What an antibody Fv needs against a META domain-containing protein

The starting design was an antibody Fv set against the strands and neighbouring loops of a META domain-containing protein from Paracoccaceae. All structures and binding effects described here were predicted by computation, and none was measured in a laboratory.

Target sequence: MNRLLVTAVAMATLLPIGAGADEAPLSVWSIVAVSGTATENGAEIAFSADGHASGTSGCNRFSGAVSQQGDVLTLGPLASTRMACPEPLSSQEAAIFALLGQPLRVAVDLTTGSATLTAADGATLALQRRRQ

Starting design: VH: EVKLVESGGGLVQPGGSLKLSCAASGITDSNAGMSWVRQTPEKRLEWVAYIFRRYNYSYYPDTVKGRFTISRDNAKNSLYLQMSSLRSEDTAMYYCARGGDDYFAQDGLDVWGAGTTVTVSS VL: DIQMTQSPSSLSASLGGKVTITCKASQDVLNFVAWYQHKPGKGPRLLIQYGSILGPDIPSRFTGSGSGRDYSFSISNLEPEDIAIYYCLQAHDGETFGGGTQLEIK

Here is the predicted structure of the unmutated complex.
Amino acid sequence: MNRLLVTAVAMATLLPIGAGADEAPLSVWSIVAVSGTATENGAEIAFSADGHASGTSGCNRFSGAVSQQGDVLTLGPLASTRMACPEPLSSQEAAIFALLGQPLRVAVDLTTGSATLTAADGATLALQRRRQ
Amino acid sequence: EVKLVESGGGLVQPGGSLKLSCAASGITDSNAGMSWVRQTPEKRLEWVAYIFRRYNYSYYPDTVKGRFTISRDNAKNSLYLQMSSLRSEDTAMYYCARGGDDYFAQDGLDVWGAGTTVTVSS
Amino acid sequence: DIQMTQSPSSLSASLGGKVTITCKASQDVLNFVAWYQHKPGKGPRLLIQYGSILGPDIPSRFTGSGSGRDYSFSISNLEPEDIAIYYCLQAHDGETFGGGTQLEIK
């Protein structure tokens, strides 16, 4: 049975992974690839137990509400900062925001600390649990 | 822990130039960019420059654009501000600053130096 | 540019009391607001980030709140070391500081 970290964070039943001194009460994930392309400059997303997501694209900061029905994650409209970005960060940001704007199927591998968020067209965000 | 120390301030006449330095020690493995911020004699804080850590890409407000250039030397953990065409309104305490290790909070510069004073006066 | 209108410009309060400082943005800044403490001879100290998140090692008697264009910062149980200038900062689009608030404790 797939136990989704995002479900508990969003709906108060998720067991947090690797809470660190810097990141109470968040579950923090590196975004390590977007649609198979490795990310740069520390792209990251964190989920709080109260149904909030926040992070960085590697350039701009973003935040939004998050909810889950079954294994499908949905974020509300993303708020972001508006710094102009150098390439490849501009293209990376666009790809991350495009994916986060869609319903995403969640698959978590607790043994490796990895997760994959998959859009309906098969595009993916690859996540790795950040210990902190 | 990260510590920032500015230097290079001084007295300069209008139209002159000055280069500020910021030495960093104890740098963690952070992707955060770095900024220069100044405090005027009226105690107003103003952002004056930002540079990405790993990209040759920088920003300036219109008040200093074309006159100030931010640069870095990552091998020396150093940040610079080249100021030219200085005006009396550039008189201020200049601080270098960086976002913390928490990438979530780019709205927070949590590492600051103690500043270096620039006085632009006839 | 986004402007941050900070008020009051100065205030005075008693030890153990509570003070509140406000900043109003010229447009929605989506909680990308920080609050700083600045004392002579030192660099600013980050107190609050992302509207309400405490900085490292910051006591919980410092609080931040707000949304949209309207943000508040409070210090409860005032102590002598709280004498300083306090600034808000928006970081949604560029970086813009409020005009500052000088706190005195009588």
């Amino acid at each position: 049975m797939n136990r989704l970290l995002v479900t508990a964070v969003a709906m108060a039943t998720l067991l947090p992974i690797g809470a660190g001194a810097d990141e109470a009460p968040l579950s923090v994930w590196s975004i390590v690839a977007v649609s198979g392309t490795a990310t740069e400059n520390g792209a990251e997303i964190a989920f709080s137990a109260d149904g909030h997501a926040s992070g960085t694209s590697g350039c701009n900061r973003f935040s939004g509400a998050v909810s889950q029905q079954g294994d499908v994650l949905t974020l509300g409209p993303l708020a972001s900062t508006r710094m102009a970005c150098p390439e490849p960060l501009s293209s990376q940001e666009a790809a991350i925001f495009a994916l986060l704007g869609q319903p995403l199927r969640v698959a978590v591998d607790l043994t490796t600390g990895s997760a994959t968020l998959t859009a309906a067209d098969g595009a993916t965000l690859a996540l790795q649990r950040r210990r902190q | 822990e990260v510590k920032l120390v500015e230097s290079g301030g001084g007295l300069v006449q209008p139209g002159g130039s000055l280069k500020l330095s910021c030495a960093a020690s104890g740098i963690t493995d952070s992707n955060a960019g770095m900024s220069w911020v100044r405090q005027t004699p009226e105690k107003r804080l103003e952002w004056v420059a930002y540079i990405f850590r790993r990209y040759n890409y920088s920003y300036y407000p219109d008040t200093v654009k074309g006159r100030f250039t931010i640069s870095r030397d990552n091998a020396k953990n150093s940040l610079y501000l080249q100021m030219s065409s200085l005006r009396s309104e550039d008189t201020a305490m200049y601080y270098c600053a960086r976002g913390g290790d928490d990438y979530f909070a780019q709205d927070g510069l949590d590492v600051w130096g103690a500043g270096t004073t620039v006085t632009v006066s006839s | 540019d986004i402007q941050m209108t900070q008020s009051p410009s100065s205030l005075s309060a008693s030890l153990g009391g509570k003070v509140t400082i406000t900043c109003k943005a010229s447009q929605d800044v989506l909680n990308f607001v920080a609050w700083y403490q600045h004392k002579p001879g030192k660099g600013p100290r980050l107190l609050i980030q992302y509207g309400s998140i405490l900085g490292p090692d910051i006591p919980s008697r410092f609080t931040g709140s707000g949304s949209g264009r309207d943000y508040s910062f409070s210090i409860s149980n005032l102590e002598p070391e709280d004498i300083a200038i306090y600034y808000c900062l928006q970081a949604h689009d560029g970086e813009t500081f409020g005009g500052g608030t000088q706190l005195e404790i009588k």

Numbering runs sequentially along each chain, without an antibody scheme. Antibody residues are labelled heavy or light, and all others belong to the target.

CDR-H2 covered the target's M83 to L89 stretch through heavy Y50, F52, Y55, Y57 and Y59, with heavy Y55 also reaching target E40 and N41. In CDR-H3, heavy F104 lay on the strand residues E44, A46, S54 and G55, while heavy Q106 leaned on R61. Light L30, F32 and H92 lined the target's A79 to R82 loop, and light Y50 hydrogen-bonded to S63.

1. Heavy N31→D + heavy A105→Q + light A91→V was predicted to be deleterious, so the starting design remained the current lead. Heavy N31 had rested against N41, which the aspartate only grazed. Heavy Q105 lost the alanine's marginal contact with R61, and light V91 stayed at the fringe of T81. The larger side chains added no packing, though no single change could be blamed.

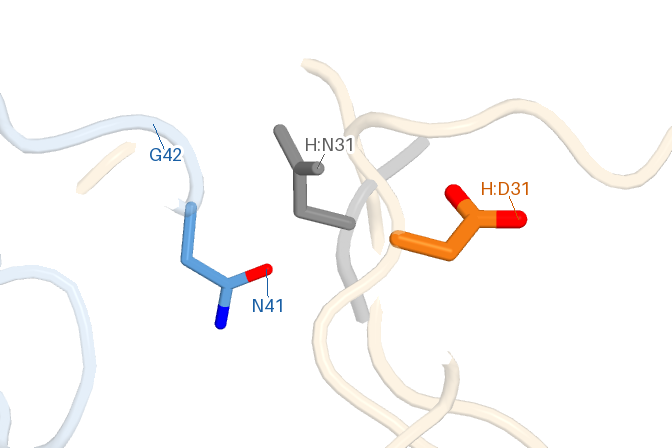
Heavy N31→D near target N41 and G42, with the old side chain gray, the new one orange and target residues blue. In every panel, a dashed line is a polar contact in that particular model; the discussion ignores those that don't recur across predictions.

2. Heavy Y55→K + heavy Y59→F + light Y50→F was predicted to destabilize the complex greatly. Each tyrosine had supplied a hydrogen bond: heavy Y55 to E40, heavy Y59 to the A84 backbone and light Y50 to S63. Phenylalanine lacks the hydroxyl and lysine lacks the ring, so both bonding and packing may have suffered. The variant could not be placed reliably, leaving its contacts unknown.

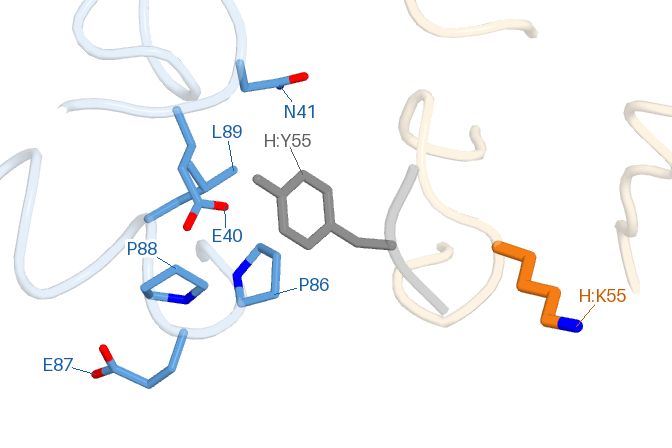
Heavy Y55→K, laid onto the earlier design's pose, with target E40, N41, P86 and L89.

3. Heavy G99→W + light H92→Y + light E95→F was superior by the score and became the current lead. Light Y92 traded the histidine's hydrogen bond to the S80 backbone for packing on that residue, while keeping its packing and main-chain bond with R82. Light F95 brushed M83, where the glutamate had made no stable contact, and heavy W99 did not yet engage the target. Heavy F104 shifted from E44 and G55 toward H52. More aromatic surface beside the S80 to M83 loop may have helped, but the changes were not separated.

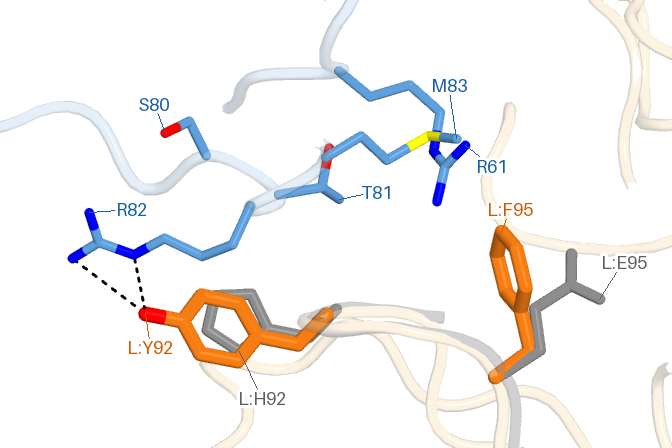
Light H92→Y and light E95→F with target R61, S80, R82 and M83.

4. Heavy Y50→E + heavy Y103→F + light F95→N was far inferior by the score. Heavy E50 and light N95 both lost touch with M83, plausibly because short polar groups suit a methionine less than rings do. In the current lead, heavy Y103 touched V28, E44 and R130 and hydrogen-bonded to the last of these. Phenylalanine kept the backbone bond to S54 but settled on E44, S54 and G55, giving up V28 and R130.

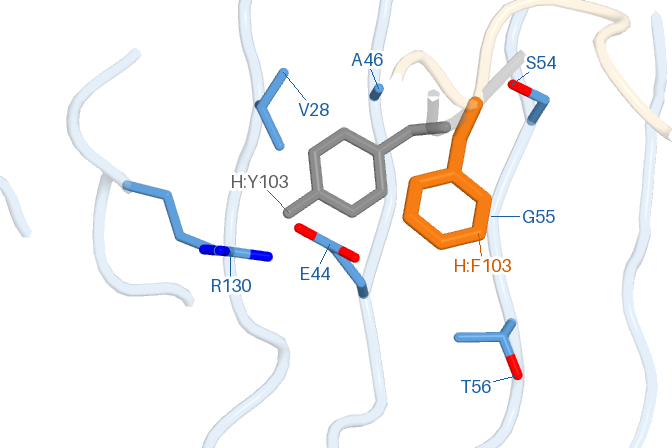
Heavy Y103→F with target V28, E44, S54, G55 and R130.

5. On its own, heavy Y103→P was predicted to stabilize the complex, and it was carried forward. Proline sat against V28 and A46 and preserved the backbone hydrogen bond to S54, so the tyrosine's bond to R130 was evidently dispensable. A compact nonpolar ring probably fitted this strand surface well, and its restricted backbone may also have steadied CDR-H3.

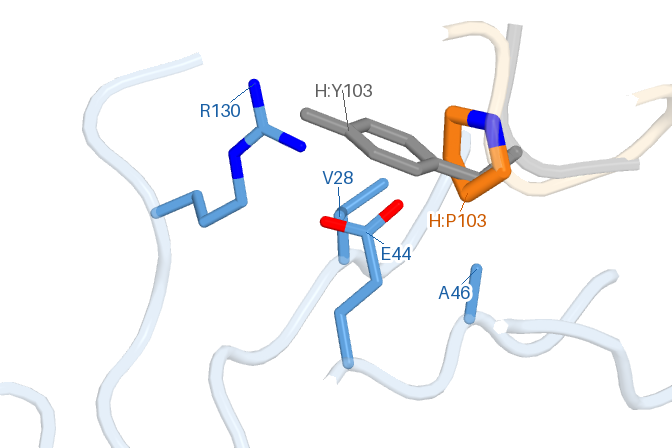
Heavy Y103→P with target V28, E44, A46 and R130.

6. The combination light F32→Y + light Y92→T + light F95→I was predicted to be very harmful. Light Y32 gained a hydrogen bond to the A79 backbone but left R61. Light T92 retained the main-chain bond to R82 without the tyrosine's packing along S80, T81 and R82, and light I95 made no lasting contact. A new salt bridge from light D93 to R82 apparently could not offset the lost ring surface and the broken bond between heavy Y55 and E40.

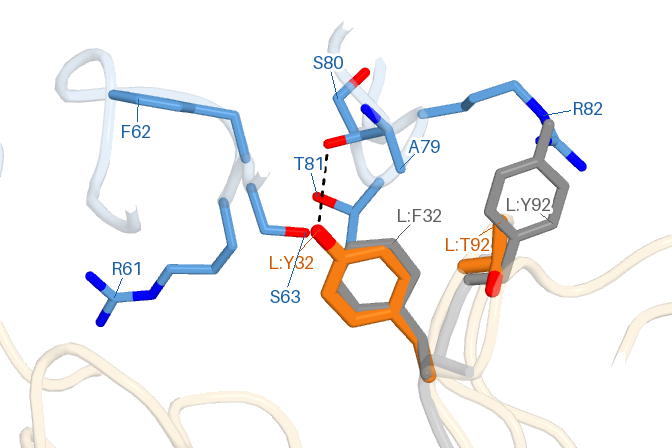
Light F32→Y and light Y92→T with target R61 and A79 to R82.

7. With heavy Y55→D + heavy Y59→H + heavy P103→S, the design was far inferior to the current lead by the score. Heavy D55 gave up the bond to E40 and the packing on N41, P88 and L89, perhaps partly because a carboxylate is unwelcome near E40. Heavy H59 let go of M83 and A84. Heavy S103 still bonded to S54 through its backbone but no longer covered V28 and A46, so every changed site lost packing.

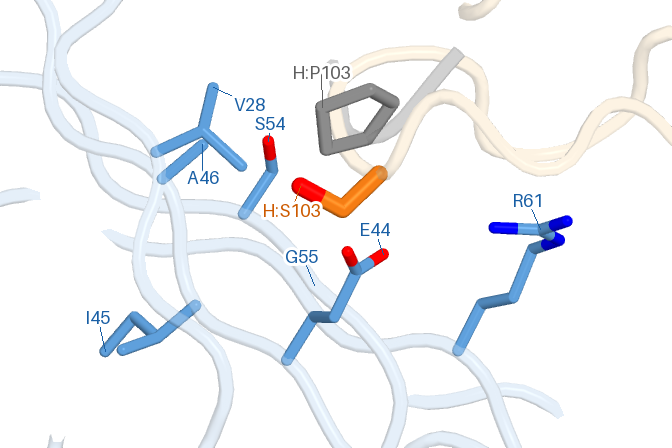
Heavy P103→S with target V28, A46 and S54.

8. Heavy Y50→E + light Y50→N + light Y92→R was predicted to be strongly deleterious. Heavy E50 again failed to hold M83, and light N50 lost both the hydrogen bond and the packing at S63. Light R92 kept the main-chain bond and some packing with R82, but brought a positive charge close to that arginine. Light Q27 and light D93 picked up polar contacts with R82 without rescuing the design.

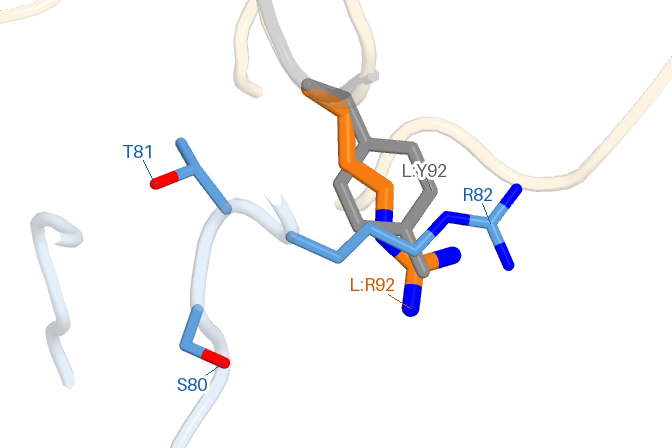
Light Y92→R with target S80, T81 and R82.

9. Heavy N31→D + light V33→L + light Y92→H came out inferior by the score. This time heavy D31 lay against N41 and G42 and bonded to the G42 backbone, while light position 33 stayed out of contact. The restored light H92 recovered its bond to the S80 backbone but lost the packing on S80 and T81. That fitted a preference for tyrosine's broader ring, although the other changes may have carried costs of their own.

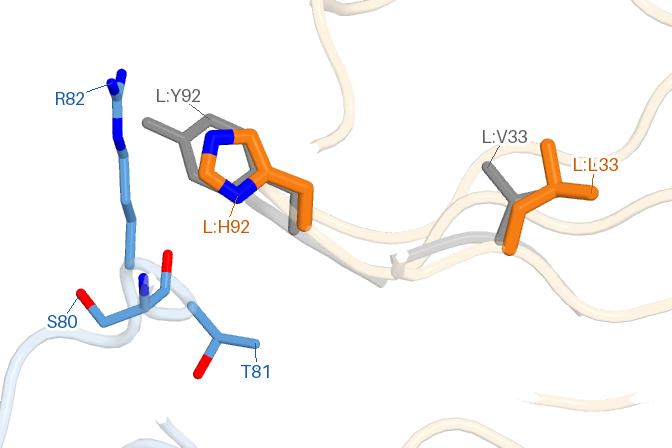
Light Y92→H and light V33→L with target S80, T81 and R82.

10. Heavy R54→E was predicted to be neutral and was not kept. The arginine had only skimmed N41, whereas the glutamate packed against it and formed hydrogen bonds involving the backbone of each partner. The contacts did not explain why this brought no gain. One possibility is that exposed polar groups merely exchanged bonds to water for bonds to protein.

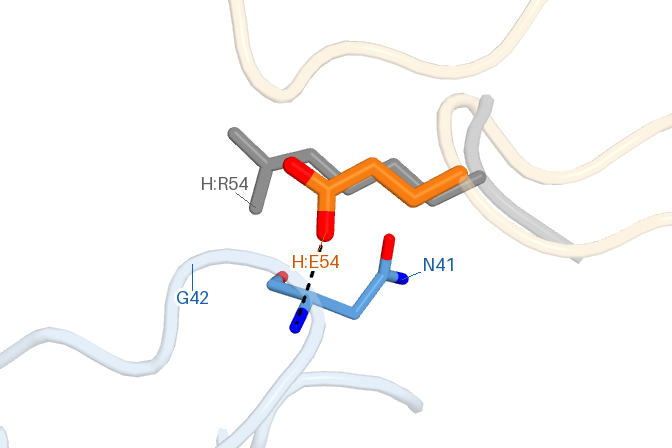
Heavy R54→E with target N41 and G42.

11. Light L30→P was predicted to be harmless but no improvement, and the current lead kept its leucine. Both side chains rested on A79. This small hydrophobic contact seemed to be served equally well by either nonpolar residue.

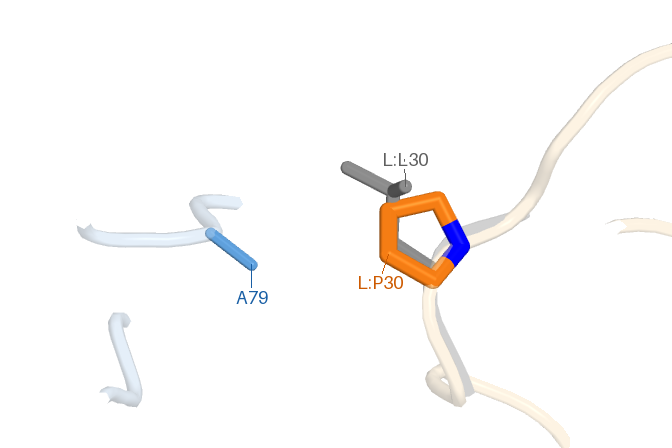
Light L30→P with target A79.

12. Heavy G33→H + heavy D107→F + light I53→R was predicted to be beneficial, and all three changes entered the current lead. Heavy D107 had hardly reached R61, but the phenylalanine packed against both R61 and F62. An aromatic face can pair well with arginine, which may have mattered more than a poorly placed opposite charge. Heavy H33 came to the edge of R61, and light R53 formed a hydrogen bond to S63 as light Y50 lost its own. Heavy Y50 also gained a bond to R61, and heavy R53 one to the N41 backbone, while heavy Q106 lost its bond to E44. With so much rearranged, the credit belonged to the set.

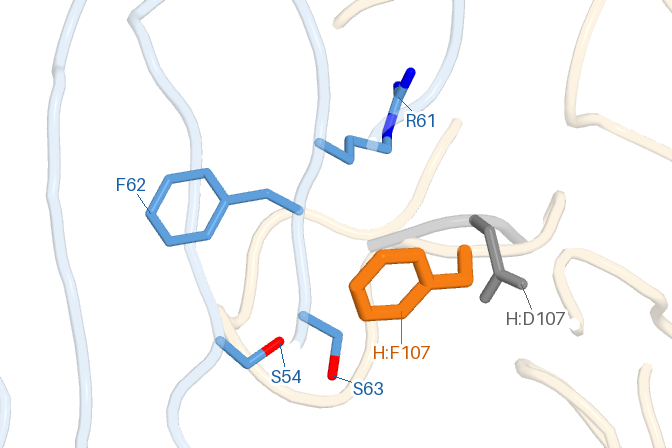
Heavy D107→F with target S54, R61, F62 and S63.

13. The single change heavy Y50→W was predicted to destabilize the complex severely. Tryptophan still lay against M83 but did not reproduce the tyrosine's hydrogen bond to R61. Heavy Q106 also lost its hold on G55 and R61, and heavy F104 left A53, although heavy G100 gained a backbone bond to R61. Aromatic character alone was not enough, and the bulkier ring probably disturbed CDR-H3.

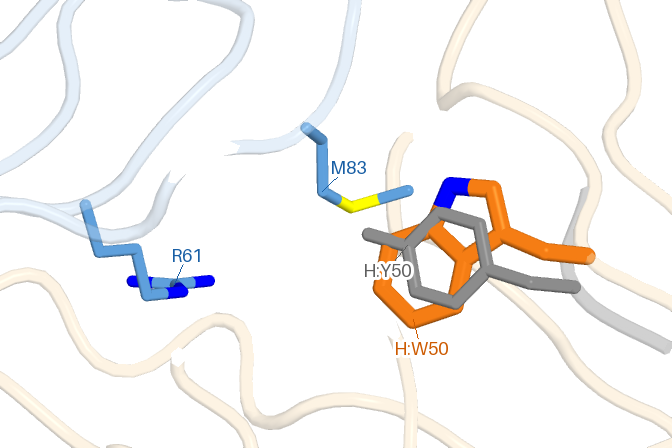
Heavy Y50→W with target R61 and M83.

14. Heavy Y55→M + heavy D101→N + heavy F104→L was predicted to be harmful. Heavy M55 kept N41 and L89 but lost P86, P88 and the bond to E40. Heavy F104 had spread across L26, A46, F47, S48, H52, A53 and S54, of which leucine reached only S54. Heavy N101 remained as marginal to E44 as the aspartate had been, so the two missing rings were the likelier cause.

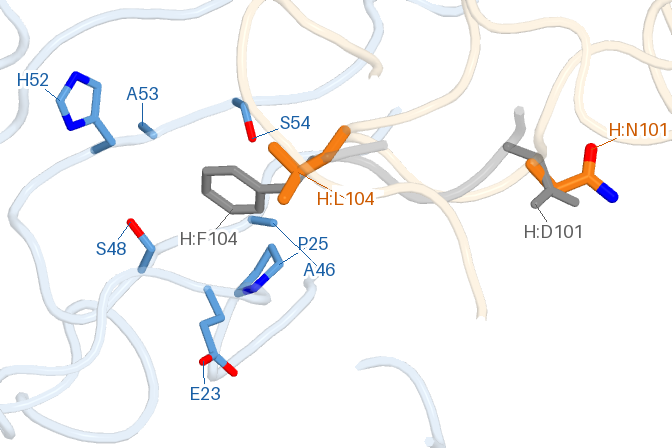
Heavy F104→L and heavy D101→N with target A46, S48, H52, A53 and S54.

15. Heavy Y57→G + light Y92→K + light D93→E proved far inferior by the score. Glycine left no side chain to cover A84 and P86, and may have loosened CDR-H2. Light K92 held the main-chain bond to R82 but replaced the packing on S80 and R82 with a like charge near the arginine. Light E93 preserved the salt bridge that the aspartate by then made with R82, making it the least likely culprit.

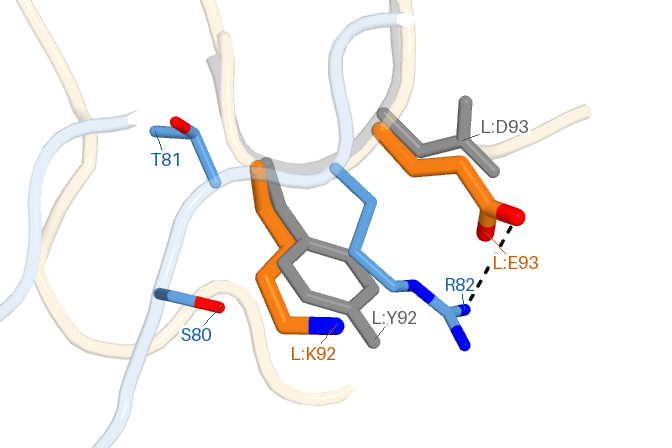
Light Y92→K and light D93→E with target S80, T81 and R82.

16. Taken alone, heavy Y50→Q was predicted to be deleterious. Glutamine can form hydrogen bonds, yet it made none to R61 and only brushed M83. Heavy R53 also came away from N41 and G42. The tyrosine's value seemed to lie in a rigid ring that covered the methionine while holding a hydroxyl within reach of the arginine.

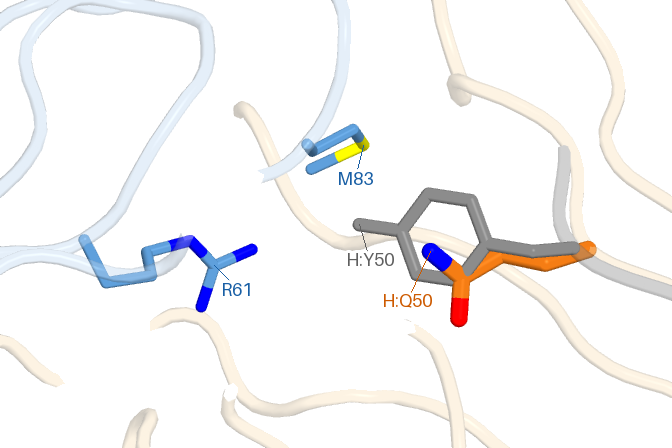
Heavy Y50→Q with target R61 and M83.

17. Heavy Y50→I + heavy R53→S + heavy Y55→E was predicted to be highly harmful. Heavy I50 lost the bond to R61 and scarcely met M83. Heavy S53, much shorter than arginine, no longer bonded to the backbone of N41 and G42. Heavy E55 made no stable contact, possibly because E40 repelled it, and heavy F52 slipped off L89. Much of the hold made by CDR-H2 was gone.

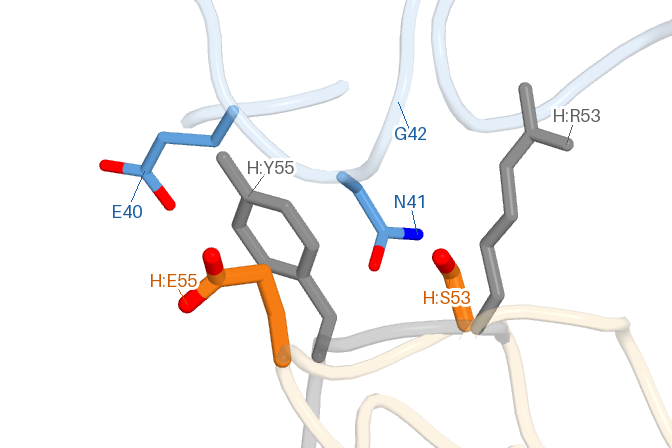
Heavy Y55→E and heavy R53→S with target E40, N41 and G42, the old binder laid onto the new pose.

The best design overall was design 12, which was far superior to the start by the score and had a confidently predicted interface. It carried heavy G33→H + G99→W + Y103→P + D107→F and light I53→R + H92→Y + E95→F.

Final design: VH: EVKLVESGGGLVQPGGSLKLSCAASGITDSNAHMSWVRQTPEKRLEWVAYIFRRYNYSYYPDTVKGRFTISRDNAKNSLYLQMSSLRSEDTAMYYCARWGDDPFAQFGLDVWGAGTTVTVSS VL: DIQMTQSPSSLSASLGGKVTITCKASQDVLNFVAWYQHKPGKGPRLLIQYGSRLGPDIPSRFTGSGSGRDYSFSISNLEPEDIAIYYCLQAYDGFTFGGGTQLEIK

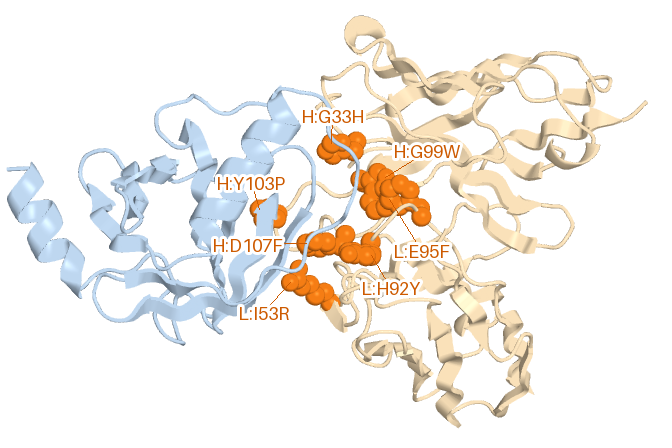
The whole final complex, with the target pale blue, the binder pale orange and side chains that differ from the start as orange spheres.

Against this target, the predictions favored broad aromatic packing secured by well-placed hydrogen bonds. The clearest case was tyrosine at heavy 50, bridging R61 and M83, where tryptophan and glutamine each did worse as single changes. Proline at heavy 103, facing the strands, was the only gain shown in isolation.

Evidence from combined changes favored tyrosine at heavy 55 for E40 and the P86 to L89 patch, tyrosines at heavy 57 and 59 along M83 to P86, and phenylalanine at heavy 104 across the strands. It also favored tyrosine at light 92, where every residue tried kept the main-chain bond to R82, so the side chain probably made the difference. The best model surrounded R61 with heavy W99, Q106 and F107, and covered M83 with heavy F52 and light F95. Heavy R53, light R53 and light D93 supplied polar contacts to the N41 loop, S63 and R82, respectively.

Light 30 tolerated proline and heavy 54 tolerated glutamate, with no predicted gain. The predictions disfavored designs that shrank the CDR-H2 tyrosines or heavy F104, put an acid at heavy 55 near E40, or put a positive charge at light 92 beside R82. Extra hydrogen bonds elsewhere did not make up for those losses.